Scientist: The target is a thioredoxin-like fold domain-containing protein from Bacillota: MTELLYFRLNNCPYCRQAEKYLEELTEENPGYKSISIRYIDEDRQTELANSFDYWYVPCFFLRDKKLHEGAASKRDIKAVLDAADREISKTTAPSAR

The starting nanobody, numbered sequentially like the target, is: QVQLVETGGGLVQPGGSLRLSCTASGFTVDDYIMNWVRQAPGKGLEWLSGIPRRSGRTSYADSVKGRFTISRDNAKNTLYLQMNSLQPDDTAVYFCARESLGGRRGDVGGMDYWGQGTQVTVSS

Co-folded model of the target and the binder:
């Protein structure tokens, strides 16, 4: 339901680095695999990318909220995944209790 | 060869206006984040404004917000800075600069190609 949007470019070494961290973090904590990540190639989906307010890749949004923009450390990527995981928990867990 | 050439500098009275141009060759300005940066006498580099790839979502330093406007003409492969309400402390050499991916807004360290600069002097 809730998707983590990930804006990227094929020729971006910072994006390759972020994708490496995504892989590493997911291996370390398989719970992150439940996060739906939509990969958006800026070159292929240019109109969609232009509708979001960002300059640098890698860039992560949860709905319309920017979680990270630009070169990312492993800690940055973990923070993105944790934020997304928190939102998925809200949409799948009963909030009445 | 990548090249950036600034023009339009000069002497202007306080309160006046100037428009700077930066003509690019060897690349398309619409494909890169493009920036204006200035250096006042005896001071460091100050980022002023930027314009992202294929978008009009521009950004400005607080010191120039409301007075300066960045724009781009893709047909002429040219970047512009419209400067209004100029004051003596706007006196500086003004550079246009191309920026690579993965940076942070306002970080001059991420800019890989620079023009030679154009002098702007605001004086009575």
């Amino acid at each position: 339901m809730t998707e983590l949007l990930y804006f990227r470019l094929n020729n971006c070494p910072y994006c390759r680095q972020a994708e490496k961290y995504l892989e590493e973090l997911t291996e370390e904590n398989p719970g992150y695999k439940s996060i739906s990540i939509r990969y958006i190639d800026e070159d292929r989906q240019t109109e969609l990318a232009n509708s979001f307010d960002y300059w640098y890749v890698p860039c992560f949004f949860l709905r319309d909220k920017k979680l990270h923009e630009g070169a990312a450390s492993k800690r940055d990527i973990k923070a993105v995944l944790d934020a997304a995981d928190r939102e998925i928990s809200k949409t799948t867990a009963p909030s009445a209790r | 060869q990548v090249q950036l050439v600034e023009t339009g500098g000069g002497l202007v009275q306080p309160g006046g206006s100037l428009r700077l141009s930066c003509t690019a060759s060897g690349f398309t300005v619409d494909d890169y984040i493009m920036n204006w940066v200035r250096q006042a006498p005896g001071k460091g580099l100050e980022w002023l404004s930027g314009i992202p790839r294929r978008s009009g979502r521009t950004s400005y330093a607080d010191s120039v917000k409301g007075r300066f406007t960045i724009s781009r003409d893709n047909a002429k492969n040219t970047l512009y800075l419209q400067m209004n309400s100029l004051q003596p402390d706007d006196t500086a050499v003004y550079f246009c600069a191309r920026e690579s991916l993965g940076g942070r807004r306002g970080d001059v360290g991420g800019m890989d190609y620079w023009g030679q600069g154009t002098q702007v002097t605001v004086s009575s």

Colleague: All structures and binding effects here are computed predictions rather than laboratory measurements.

Scientist: Describe how the nanobody's p.Glu99Val variant binds compared with the starting design.

Colleague: It is predicted to bind more weakly, so the starting design remains the current lead. Glu99, in CDR3, rests against target Tyr56 and hydrogen-bonds to it. Valine is shorter and its side chain cannot make that bond, which may explain the loss, though the variant has no reliable pose.

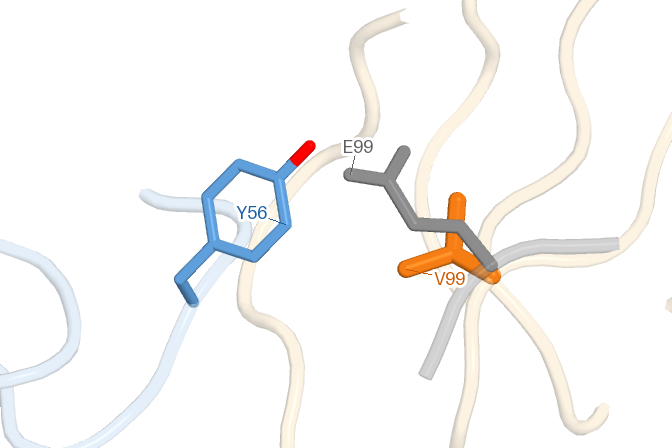
The p.Glu99Val edit laid onto the earlier pose, with the old side chain gray, the new one orange and target Tyr56 blue. Throughout, dashed lines are the polar contacts of just the one model drawn; the discussion ignores those that don't recur across predictions.

Scientist: I'm tempted to drop p.Pro52Asn. Would that mean missing a better binder?

Colleague: Yes, keep it; predicted binding is far better, and it becomes the current lead. In CDR2, Pro52 sits against target Trp55. Asparagine preserves that contact and adds a hydrogen bond to the backbone of target Tyr54, a plausible source of the gain. Elsewhere, binder Arg57 loses its backbone bond to Trp55, and binder Arg105 no longer lies near the target's like-charged Lys66.

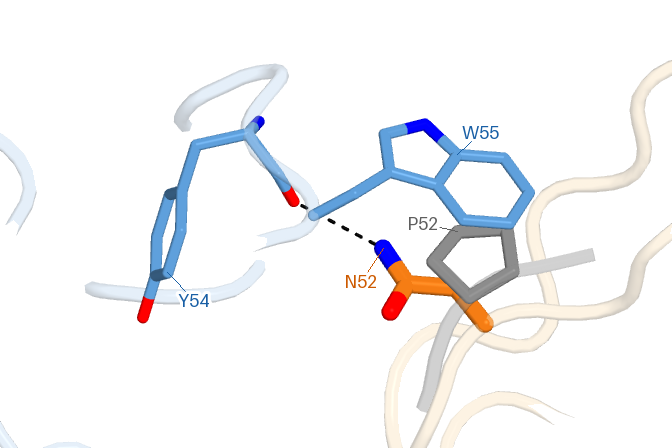
The p.Pro52Asn edit beside target Tyr54 and Trp55.

Scientist: Suppose p.Arg53Met is introduced. What happens to binding?

Colleague: It is expected to weaken greatly, so arginine stays. This CDR2 residue touches target Leu9, forms a salt bridge with target Glu42 and hydrogen-bonds to the target backbone at Trp55. The variant cannot be placed with confidence, but methionine offers only nonpolar bulk, suggesting that the charge and hydrogen bonding matter.

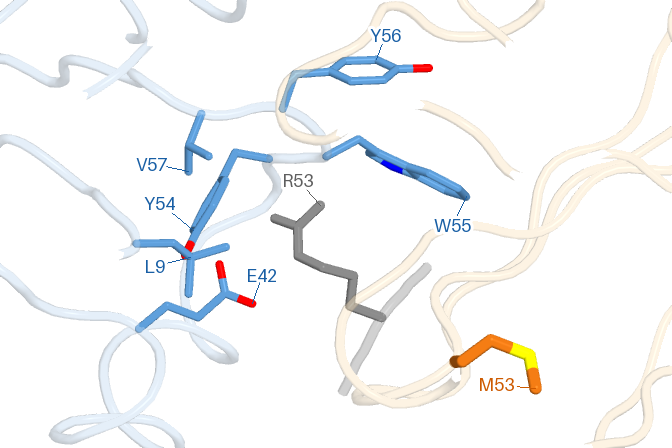
The p.Arg53Met edit laid onto the earlier pose, near target Leu9, Glu42 and Trp55.

Scientist: How does p.Leu101Ile bind compared with the current lead?

Colleague: Far more tightly in the prediction, and it takes over as the current lead. Both side chains at this CDR3 position lie against target Leu9 and Cys12, though isoleucine gives up a backbone-to-backbone hydrogen bond with target Val57. Meanwhile, binder Ser55 gains a backbone bond to target Asn50, and binder Arg57 settles against target Trp55. Branching nearer the backbone may shift how the nanobody sits.

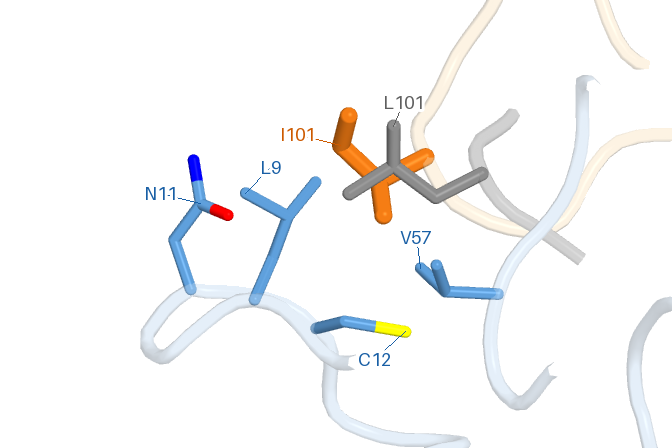
The p.Leu101Ile edit among target Leu9, Asn11, Cys12 and Val57.

Scientist: Would I miss a better binder by dropping p.Val29Ile + p.Asp30Asn + p.Ile101Tyr?

Colleague: No, it is predicted to bind about the same, and the current lead stands. Neither CDR1 position, 29 or 30, holds a steady target contact before or after. Tyr101 retains target Leu9 and Cys12, adds Asn11 and restores the backbone bond with Val57. However, binder Arg53 leaves Leu9, binder Ser55 loses its bond to target Asn50, and binder Arg105 stops packing against target Tyr56. The gains and losses may cancel.

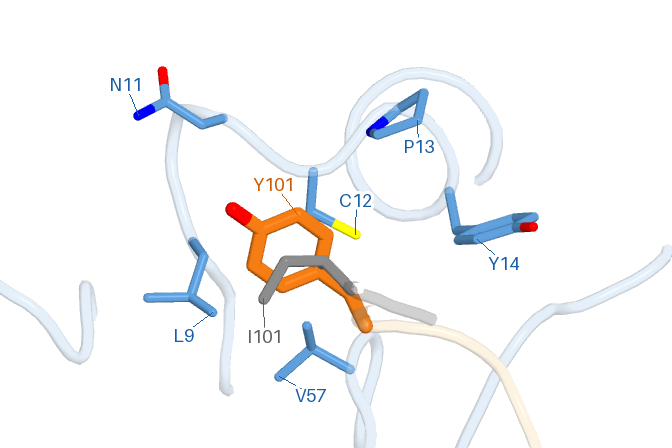
The p.Ile101Tyr edit with target Leu9, Asn11, Cys12 and Val57.

Scientist: Suppose the next step is p.Asp107Asn. What happens?

Colleague: Predicted binding weakens, so this step is not kept. The edit removes a negative charge from CDR3, but neither residue has a lasting contact with the target. The bond from binder Ser55 to target Asn50 disappears, although the contacts do not show why.

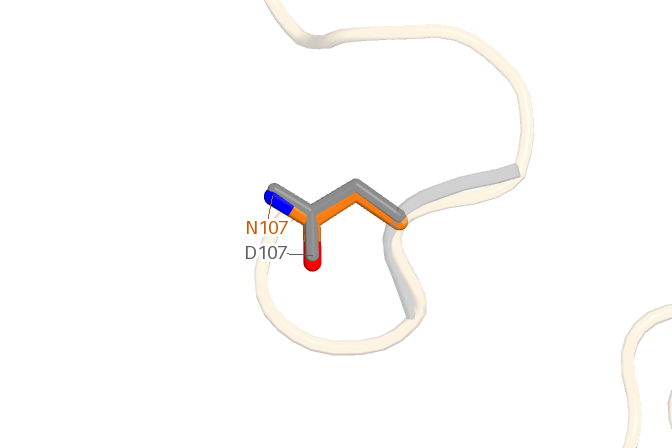
The p.Asp107Asn edit, with no target residue close enough to draw.

Scientist: Describe how p.Tyr32Ile compares with the current lead.

Colleague: It is predicted to bind far more weakly and is set aside. Tyr32, in CDR1, only grazes target Asn11, and isoleucine makes no steady contact. Binder Ile101 gains packing and a backbone bond with target Val57, but both it and binder Arg53 lose target Leu9, and binder Ser55 loses its bond to target Asn50. The aromatic ring may support the neighboring loops.

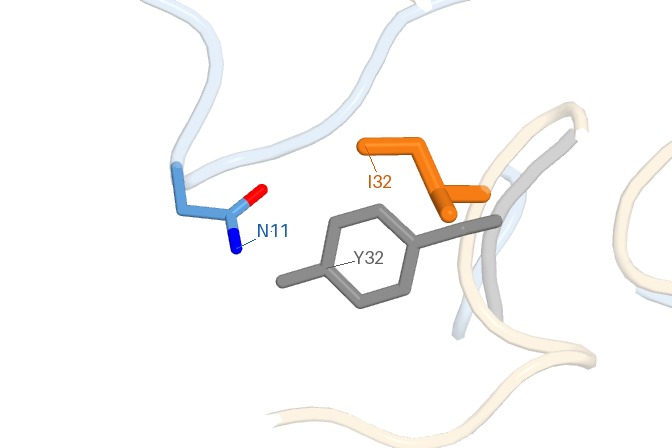
The p.Tyr32Ile edit near target Asn11.

Scientist: I'm tempted to drop p.Val29Ile as a single edit. Would I miss an improvement?

Colleague: No, drop it; computed binding declines. Isoleucine adds a carbon to this CDR1 side chain, but neither version steadily touches the target. The contacts leave this result unexplained.

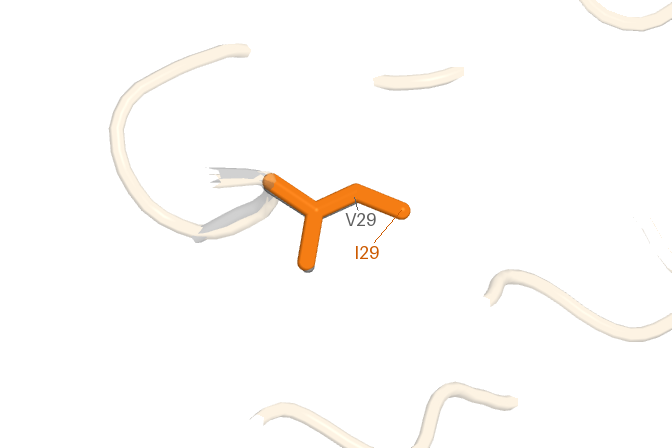
The p.Val29Ile edit, with no target residue within drawing range.

Scientist: What happens if p.Ile33Tyr + p.Ser59Pro + p.Gly102Ile is introduced?

Colleague: Binding is expected to fall sharply, so none is kept. In the current lead, CDR1's Ile33 nestles against target Trp55 and Tyr56, CDR2's Ser59 meets Trp55, and CDR3's Gly102 skims target Tyr14, Tyr56 and Val57. No dependable pose emerges for the variant. Larger side chains could crowd this surface and proline could strain the backbone, but the step does not separate those effects.

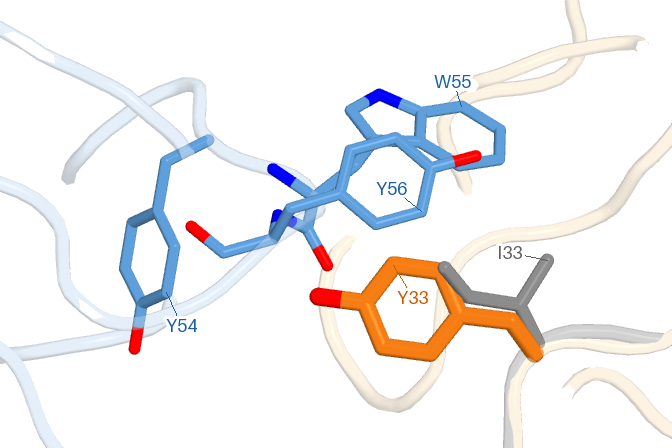
The p.Ile33Tyr edit laid onto the earlier pose, beside target Tyr54, Trp55 and Tyr56.

Scientist: How does p.Asn52Tyr + p.Gly103Ala + p.Arg105Ala bind relative to the current lead?

Colleague: Much more weakly, by prediction, so the current lead holds. Binder Asn52 loses the amide that bonds to target Tyr54's backbone. In CDR3, Gly103 lightly touches target Tyr56, while Arg105 lies against target Trp55 and Tyr56 and bonds to the latter through its own backbone. Alanine would offer much less packing than arginine, but the variant's placement is uncertain and no single edit can be blamed.

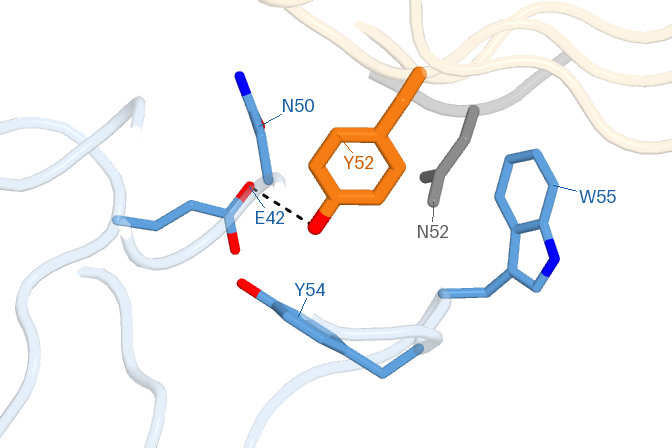
The p.Asn52Tyr edit with target Glu42, Asn50, Tyr54 and Trp55.

Scientist: Would discarding p.Asn52Val + p.Glu99Leu + p.Arg105Asn cost me a better binder?

Colleague: No, discard it; predicted binding declines steeply. Valine and leucine cannot make the side-chain hydrogen bonds that link binder Asn52 to target Tyr54 and binder Glu99 to target Tyr56. Asparagine also lacks binder Arg105's reach across target Trp55 and Tyr56. Any of these could contribute, and there is no trustworthy pose to show new contacts.

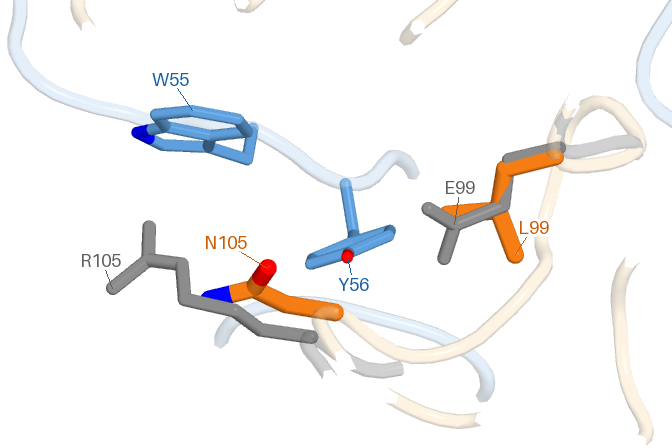
The p.Glu99Leu + p.Arg105Asn edits laid onto the earlier pose, beside target Trp55 and Tyr56.

Scientist: Suppose the binder carries p.Arg57Asn. What happens to binding?

Colleague: It is predicted to weaken greatly, so Arg57 stays. From CDR2, it hydrogen-bonds to target Asn50's backbone, lies along target Asp53 and Trp55, and forms a salt bridge with Asp53. Asparagine merely brushes Trp55. Binder Arg53, Arg54 and Ser55 also lose interactions with target Leu9, Thr46 and Asn50, respectively. A long, positive side chain seems to help anchor the whole loop.

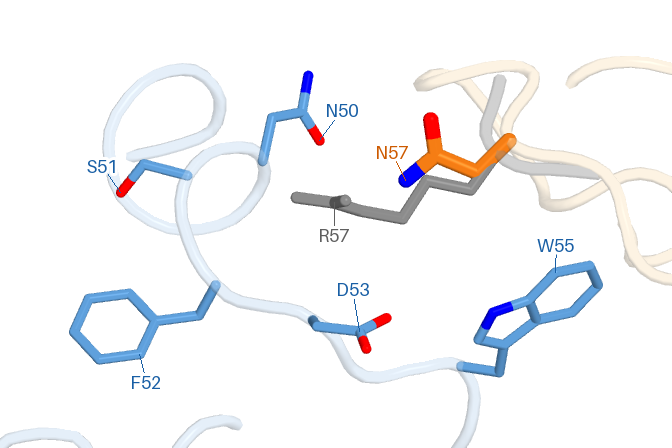
The p.Arg57Asn edit near target Asn50, Asp53 and Trp55.

Scientist: Describe how p.Tyr32Asn binds compared with the current lead.

Colleague: Its modelled binding is weaker, and tyrosine is retained. The faint contact with target Asn11 vanishes, binder Arg53 and Ile101 again lose target Leu9, and binder Ser55 loses its bond to target Asn50. The penalty is smaller than with isoleucine, but both a polar and a nonpolar replacement fall short, consistent with a structural role for the ring.

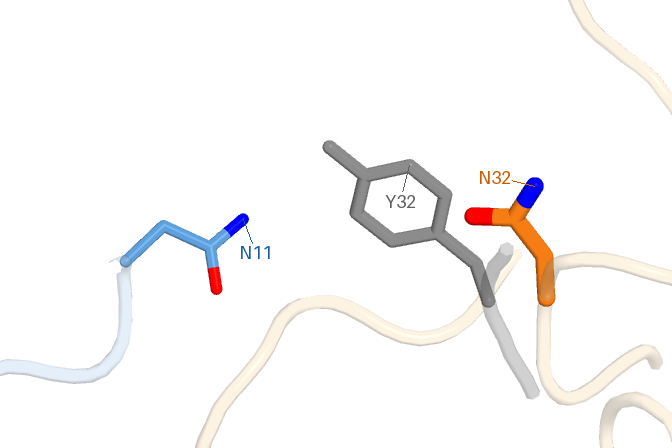
The p.Tyr32Asn edit near target Asn11.

Scientist: I'm inclined to leave out p.Asn52Ser. Am I missing a better binder?

Colleague: No, leave it out; predicted binding is far worse. Serine still meets target Trp55, but the hydrogen bond to target Tyr54's backbone is gone, as is binder Ser55's bond to target Asn50. Serine is probably too short to reach. Proline also offers the packing without the Tyr54 bond, which points to that bond as asparagine's advantage.

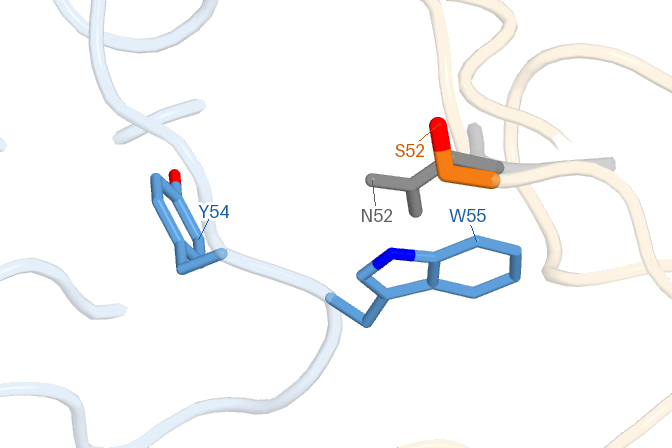
The p.Asn52Ser edit beside target Tyr54 and Trp55.

Scientist: Suppose p.Ile51Val + p.Arg57Glu + p.Ile101Leu goes in. What follows?

Colleague: A large predicted loss of binding, so the current lead is unchanged. CDR2 position 51 just grazes target Trp55 either way. Binder Glu57 touches and hydrogen-bonds to Trp55, but puts a negative charge beside target Asp53 in place of a salt bridge. Binder Leu101 keeps target Leu9 and Cys12 and regains the backbone bond with Val57, while binder Gly102 gains one with target Ala71. Binder Arg53 loses Leu9, and binder Ser55 loses target Asn50. Repulsion is a plausible cause, but this step also reverses a favorable edit at 101.

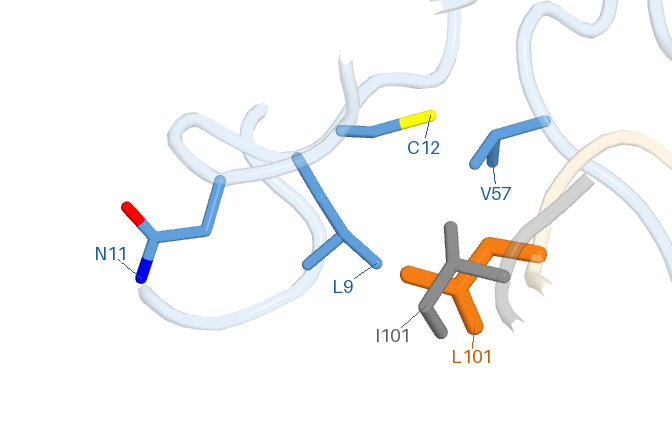
The p.Ile101Leu edit among target Leu9, Asn11, Cys12 and Val57.

Scientist: How does p.Ser100Gly + p.Ile101Tyr + p.Asp107Asn compare with the current lead?

Colleague: It is predicted to bind more tightly, and all three CDR3 edits carry forward. Where Ile101 touches target Leu9 and Cys12, Tyr101 spreads over target Asn11, Cys12, Pro13 and Tyr14. Binder positions 100 and 107 have no steady target contact before or after. Glycine may let the loop reposition the ring, but no edit earns sole credit: p.Asp107Asn alone is unfavorable, and the earlier Tyr101 combination is neutral. Binder Ser55's bond to target Asn50 is lost here too, so it appears dispensable.

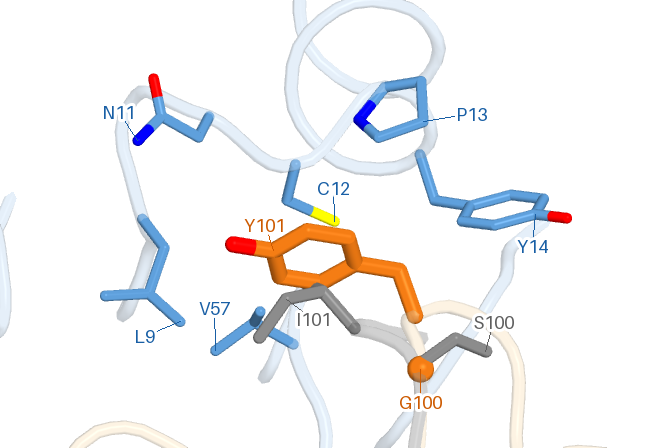
The p.Ser100Gly + p.Ile101Tyr edits with target Asn11, Cys12, Pro13 and Tyr14.

Scientist: Would dropping p.Asn52Ser + p.Ser55Gly + p.Tyr101Thr mean missing a better binder?

Colleague: No, drop it; computed binding falls a long way. The edits remove binder Asn52's amide, which bonds to target Tyr54, binder Ser55's side chain beside target Asn50, and the ring covering target Asn11 through Tyr14. The variant has no convincing pose. Since p.Asn52Ser is already very damaging alone, the cost of the other two is unclear.

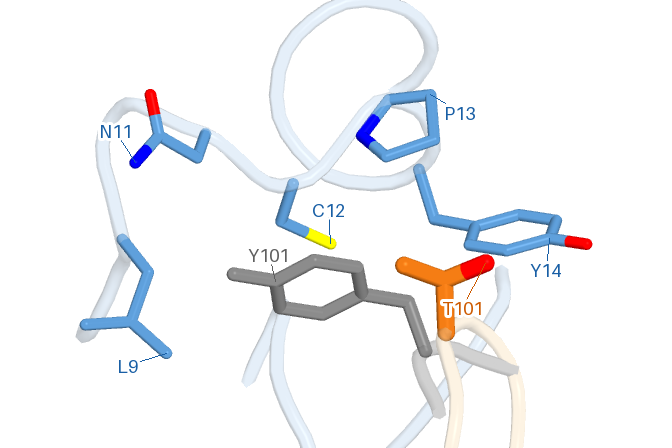
The p.Tyr101Thr edit laid onto the earlier pose, near target Asn11, Cys12, Pro13 and Tyr14.

Scientist: Which design comes out best overall?

Colleague: The one carrying p.Pro52Asn + p.Ser100Gly + p.Leu101Tyr + p.Asp107Asn. It is predicted to bind far better than the start, with a confidently modelled interface. Its sequence is: QVQLVETGGGLVQPGGSLRLSCTASGFTVDDYIMNWVRQAPGKGLEWLSGINRRSGRTSYADSVKGRFTISRDNAKNTLYLQMNSLQPDDTAVYFCAREGYGGRRGNVGGMDYWGQGTQVTVSS

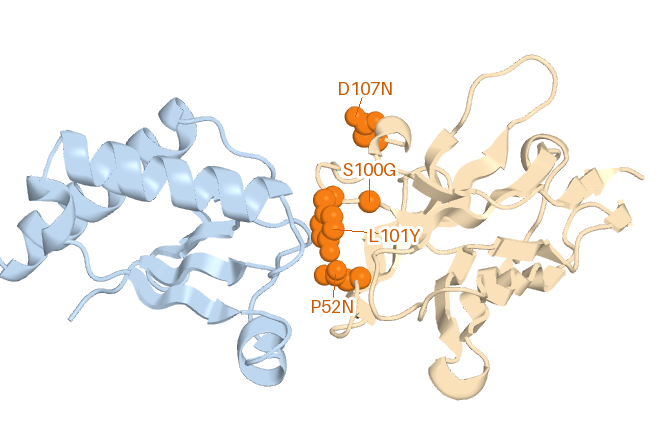
The whole final complex, with the target pale blue, the binder pale orange and side chains that differ from the start as orange spheres.

Scientist: So what does this target want from a binder?

Colleague: The predictions favor surrounding target Trp55 and Tyr56 while hydrogen-bonding to the nearby backbone. Binder Ile33, Ser59 and Arg105 supply packing, and binder Glu99 offers Tyr56 a polar partner. In CDR2, they favor asparagine at 52 to reach target Tyr54's backbone, arginine at 53 to pair with target Glu42, and arginine at 57 to lie along target Asp53 and bond to the target backbone at Asn50 and Phe52. At binder position 101, they favor isoleucine over leucine beside target Cys12, or better still tyrosine together with Gly100 and Asn107.

They argue against removing those polar groups or arginine charges, and against replacing binder Tyr32 or enlarging Val29 on its own. Even a residue that hardly meets the target can matter to predicted binding.